A nanobody against an ImmA/IrrE family metallo-endopeptidase

A tryptophan, set in a helix near a tyrosine, was the most distinctive residue of this site, which also took in several acidic side chains and a stretch of loop. The target was an ImmA/IrrE family metallo-endopeptidase, or possibly one domain of it, from unclassified Candidatus Saccharibacteria. Every structure and binding effect here was a model's presumably reasonable guess, and none was measured.

The target: MAATITLSSIVKQLTRDYPRYRFQTGDVFSWSYHSQTITYIDEESPAAVAQLLHETAHAILGHHHYTRDIDLITIERQAWEAAIHQLAPNYNIILTMDDDVVQDALDTYRKWLHARSTCPTCGAVGIETAKHHYHCLLCTGNWRVNEARSCELRRYRK

The starting nanobody: QVQLVESGGGLVQAGGTLKLSCAASGSISRFETMAWYRQAPGKQRELVASINKGGSTDYADSVKGRFTISKDNAENTLYLRMNSLKPEDTAVYYCKATLWEGFRLYAYWGQGTQVTVSS

Numbering ran sequentially along each chain, with no antibody scheme. At the start, the binder's F103, in CDR3, lay against that tryptophan, W112, and its neighbour Y109. Binder L105 and A107 formed backbone hydrogen bonds with target F29 and D27, while binder K53 and K96 made salt bridges to target D104 and E43. Each mutant was built on the template, the best design up to that point.

The first mutant, L to F at position 105, came out far behind in the prediction. The leucine had rested on target F29 and Q51, but with phenylalanine the model could not place the binder reliably. Perhaps the ring was too bulky for that spot.

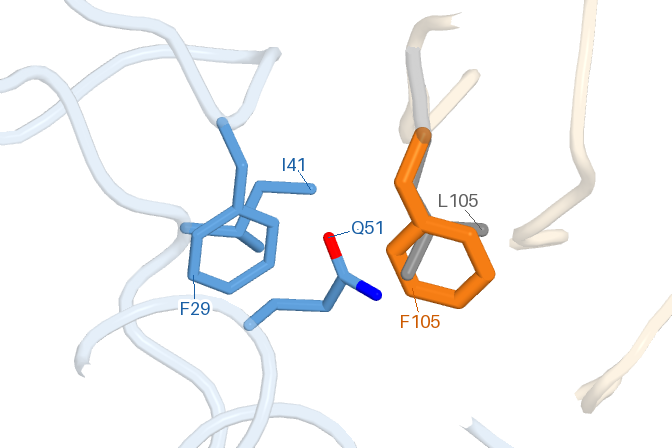
L to F at 105 near target F29, I41 and Q51, with the old side chain gray, the new one orange and target residues blue. Throughout, dashed lines are the polar contacts of just the one model drawn; the description keeps to bonds found in a majority of the models.

R to G at 30 with E to Q at 32, both in CDR1, improved predicted binding. Position 30 had no lasting contact either way. The glutamate had sat near target D104, acid against acid, whereas the neutral glutamine leaned on target A47, and binder T98 gained a hydrogen bond to target E43. Relief of repulsion was a plausible reason, though neither change was tested alone. This became the template.

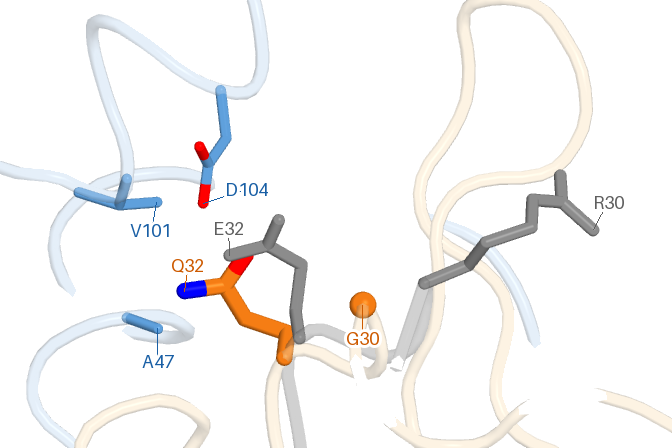
E to Q at 32 and R to G at 30, with target A47, V101 and D104.

A to K at 107 was predicted to weaken binding sharply. The alanine had tucked against target I41 while its backbone bonded to D27. Lysine gave no trustworthy pose despite the acids nearby, suggesting a shortage of room.

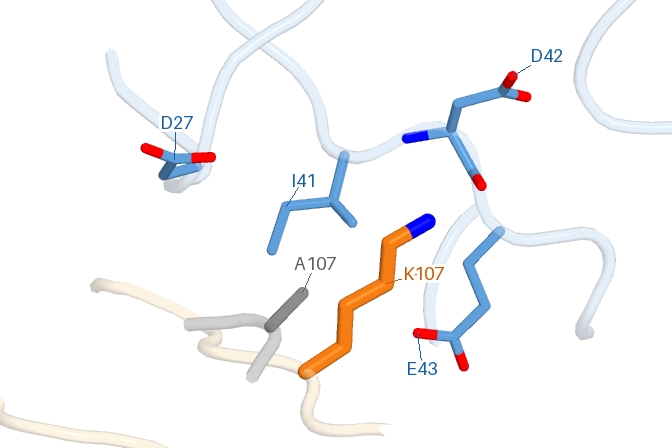
A to K at 107, with target D27, I41, D42 and E43.

F to E at 103, L to I at 105 and A to F at 107 together left predicted binding about unchanged, but the binder docked differently. E103 left the aromatic patch for a salt bridge with target R20, I105 met target D17 and Y18, and F107 met N90 and Y91. The tie therefore said little about the original site, and the template stayed.

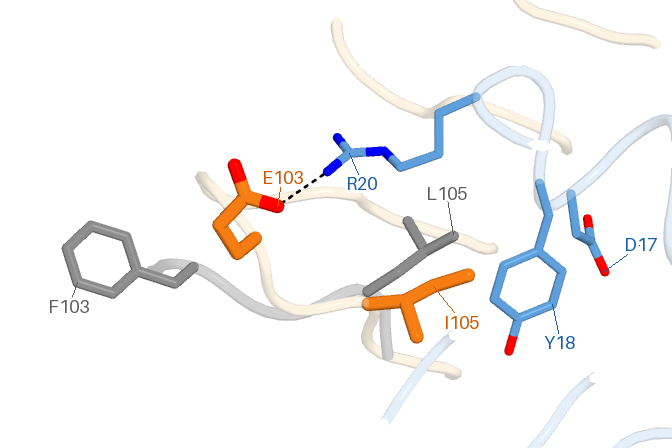
F to E at 103 and L to I at 105, with the old binder laid onto the new pose beside target D17, Y18 and R20.

Q to S at 32 with T to S at 33 underperformed badly in silico. S32 traded the contact with target A47 for a hydrogen bond to D104, but binder positions 33 and 98 both lost their bonds to target E43. That loosened hold may have been the cost.

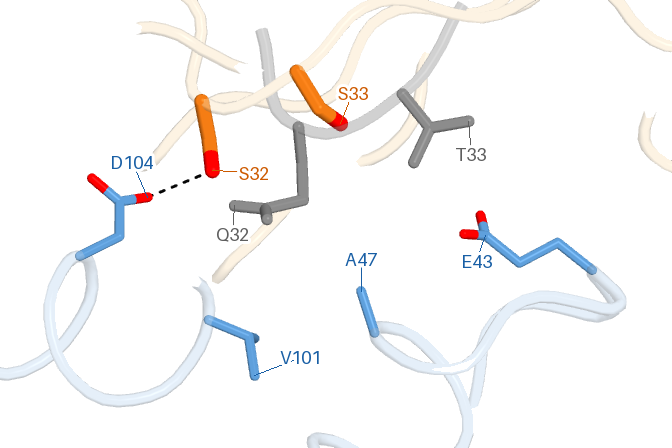
Q to S at 32 and T to S at 33, with target E43, A47, V101 and D104.

With F to Y at 103 and Y to L at 106, predicted binding was greatly reduced. The old rings had lain against target T108, Y109, W112 and R149, and against V28, respectively. No dependable pose emerged, and the blame could not be divided.

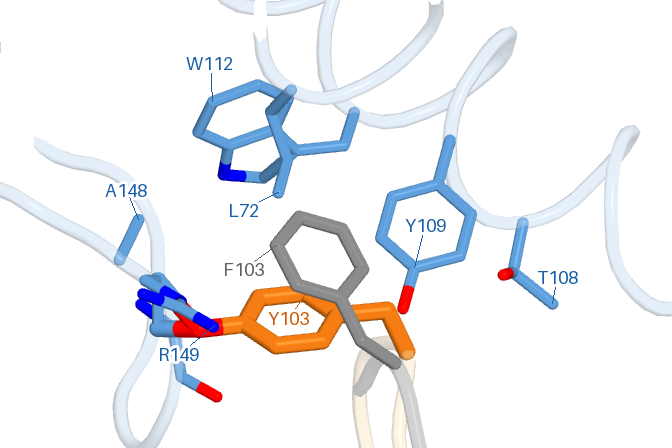
F to Y at 103, with target L72, T108, Y109, W112, A148 and R149.

A to R at 107 fell far behind in the prediction. The alanine's fit against target D27 and I41 gave way to an uncertain placement, as it had with lysine, another long, charged side chain.

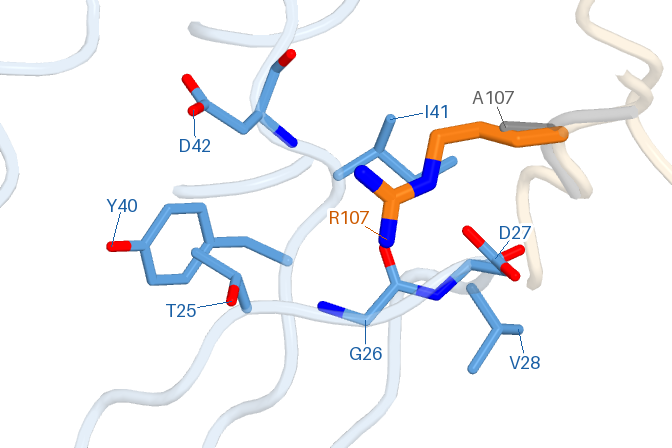
A to R at 107, laid onto the earlier pose, with target T25 through V28 and Y40 through D42.

I to T at 28, F to I at 31 and W to F at 100 jointly outperformed the template in silico. Neither CDR1 position held a steady contact. At 100, in CDR3, the smaller ring kept target D104 and A105 and exchanged T108 for Q51 and V101, while binder Q32 gained a hydrogen bond to target D104. Phenylalanine may have seated better, but the credit belonged to the trio, which was carried forward.

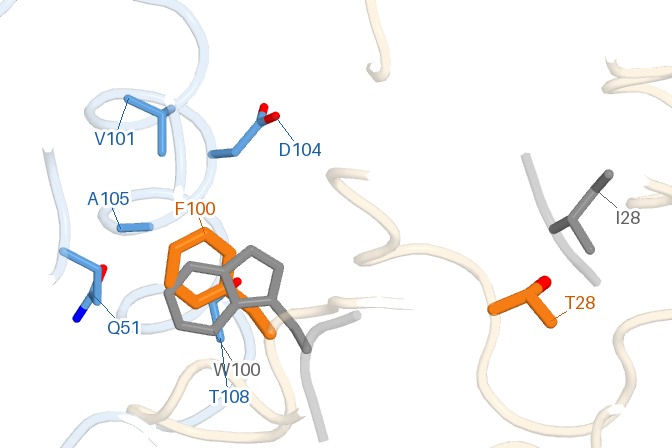
W to F at 100 and I to T at 28, with target Q51, V101, D104, A105 and T108.

G to N at 54, in CDR2, made no real difference to predicted binding and was not kept. Glycine had made no steady contact, and asparagine only grazed target D100.

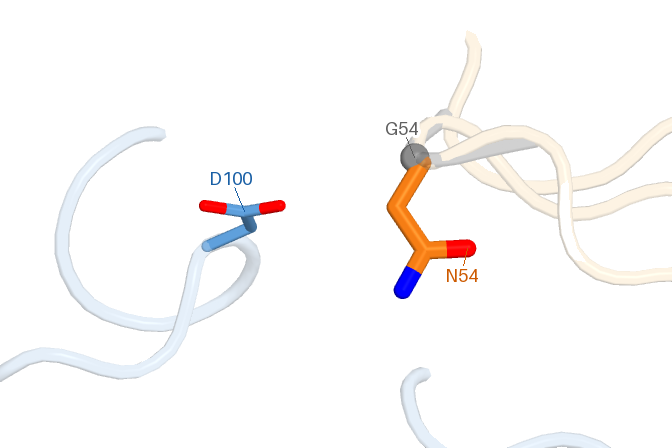
G to N at 54, with target D100.

T to I at 98 with F to E at 103 was predicted to weaken binding greatly. Isoleucine touched target I41 and E43 but lacked the hydroxyl that had bonded to E43, and binder T33 lost its bond there too. Glutamate formed a salt bridge with target R149 but gave up L72, I73, E76 and W112. New polar contacts apparently could not repay these losses.

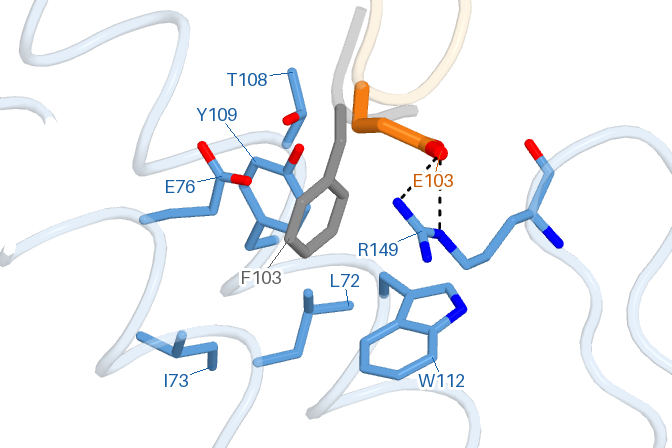
F to E at 103, with target L72, I73, E76, T108, Y109, W112 and R149.

G to Y at 54 with F to P at 103 came out behind in the prediction. Tyrosine reached target D100 and hydrogen-bonded to D104, while proline kept Y109, W112 and R149 but lost L72, I73 and E76. Binder Q32 and T33 also lost their hydrogen bonds, so the damage could have come from either change.

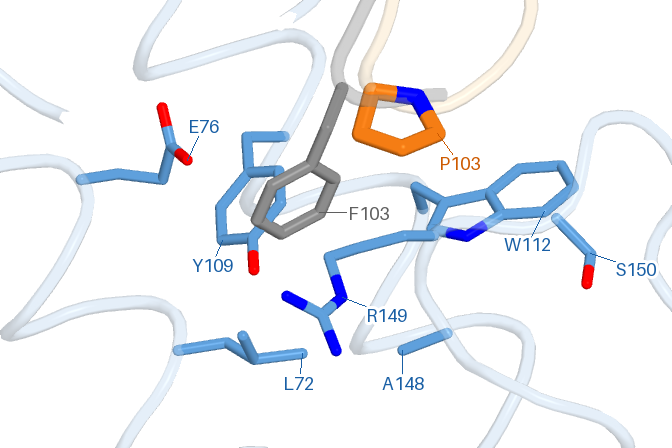
F to P at 103, with target L72, E76, Y109, W112, A148, R149 and S150.

L to V at 105 reduced predicted binding steeply. Valine kept the backbone bond and touched the same target residues, F29 and Q51, so local contacts did not explain it. Farther off, binder Q32 and T33 lost their hydrogen bonds, hinting that the shorter side chain had shifted the binder.

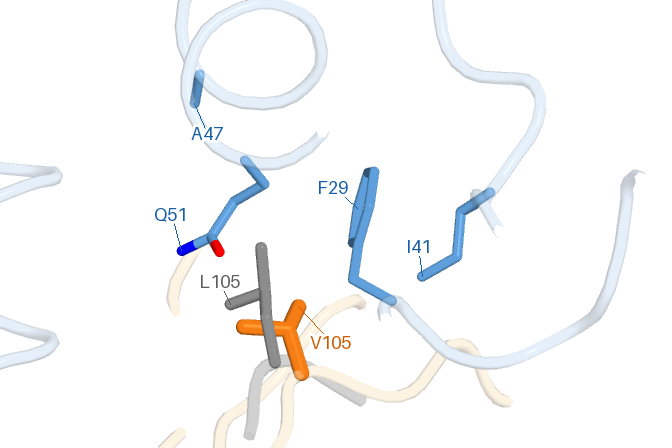
L to V at 105, with target F29, I41, A47 and Q51.

A to W at 107 underperformed by a wide margin in silico. Where alanine had nestled against target D27 and I41, tryptophan left the pose unresolved. Since this side chain was uncharged, size looked like the common problem.

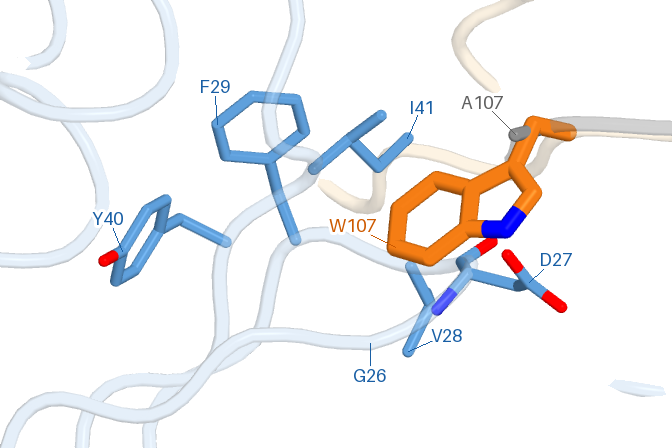
A to W at 107, laid onto the earlier pose, with target G26 through F29, Y40 and I41.

F to M at 100, G to A at 102 and F to Y at 103 came out far behind in the prediction. Methionine lost target Q51, V101 and D104. A102, where glycine had only brushed the target, bonded to T108 through its backbone. Y103 bonded to target Q51, T108 and R149 but left I73 and W112. The extra hydrogen bonds seemingly did not replace the lost packing.

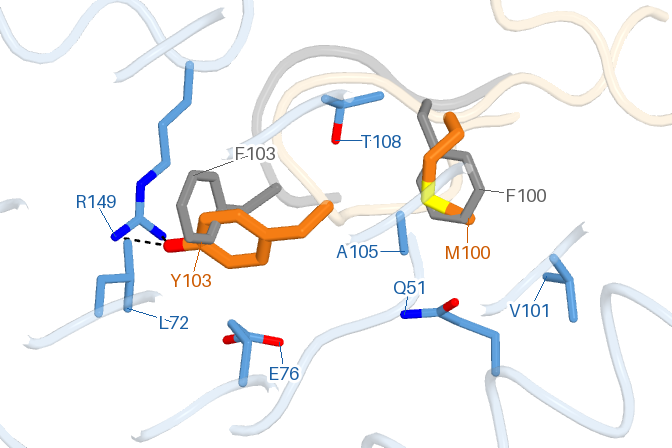
F to Y at 103 and F to M at 100, with target Q51, L72, E76, V101, A105, T108 and R149.

K to L at 96, L to V at 105 and A to S at 107 were together predicted to weaken binding severely, and yielded no reliable pose. Leucine could not keep the salt bridge to target E43, and the other changes altered residues lying on F29 and I41. Valine had already fared poorly alone, so the other two could not be judged.

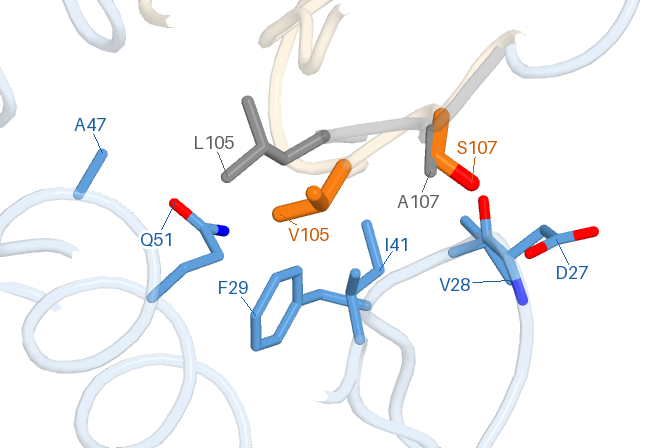
L to V at 105 and A to S at 107, laid onto the earlier pose, with target D27, V28, F29, I41, A47 and Q51.

L to A at 99, in CDR3, improved predicted binding and was kept. Neither residue steadily touched the target, but binder F103 gained target T108 and binder F100 lost Q51. The effect was presumably indirect, perhaps through the loop's shape.

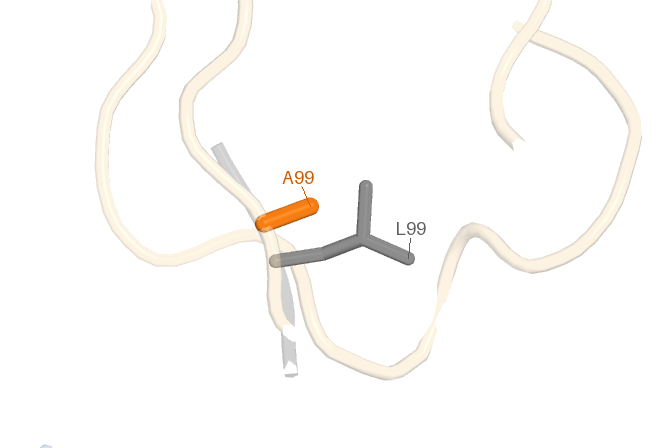
L to A at 99, with no target residue close enough to draw.

That mutant was the best overall, far ahead of the start in the prediction and with a confidently modelled interface. It carried T28, G30, I31, Q32, A99 and F100.

Its sequence: QVQLVESGGGLVQAGGTLKLSCAASGSTSGIQTMAWYRQAPGKQRELVASINKGGSTDYADSVKGRFTISKDNAENTLYLRMNSLKPEDTAVYYCKATAFEGFRLYAYWGQGTQVTVSS

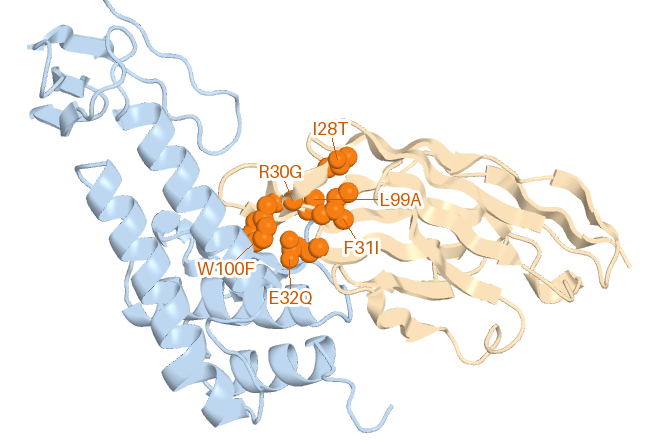
The final complex, with the target pale blue, the binder pale orange and side chains that differ from the start as orange spheres.

What the predictions favored, then, was a CDR3 with phenylalanine at 103 against target L72, I73, Y109 and W112, although that position was never changed alone. They favored leucine at 105 and a small alanine at 107, keeping backbone bonds to target F29 and D27, with binder R104 and Y106 resting on V28. Around target E43, the best design kept hydroxyls at 33 and 98 and a lysine at 96. Around target D104, it had lysine at 53, neutral glutamine at 32 and phenylalanine at 100, with alanine preferred to leucine at 99. The things to avoid in this pose were bulk at 107, a ring or a shorter branch at 105, and probably an acid at 32 or any trade of aromatic packing for polar contacts.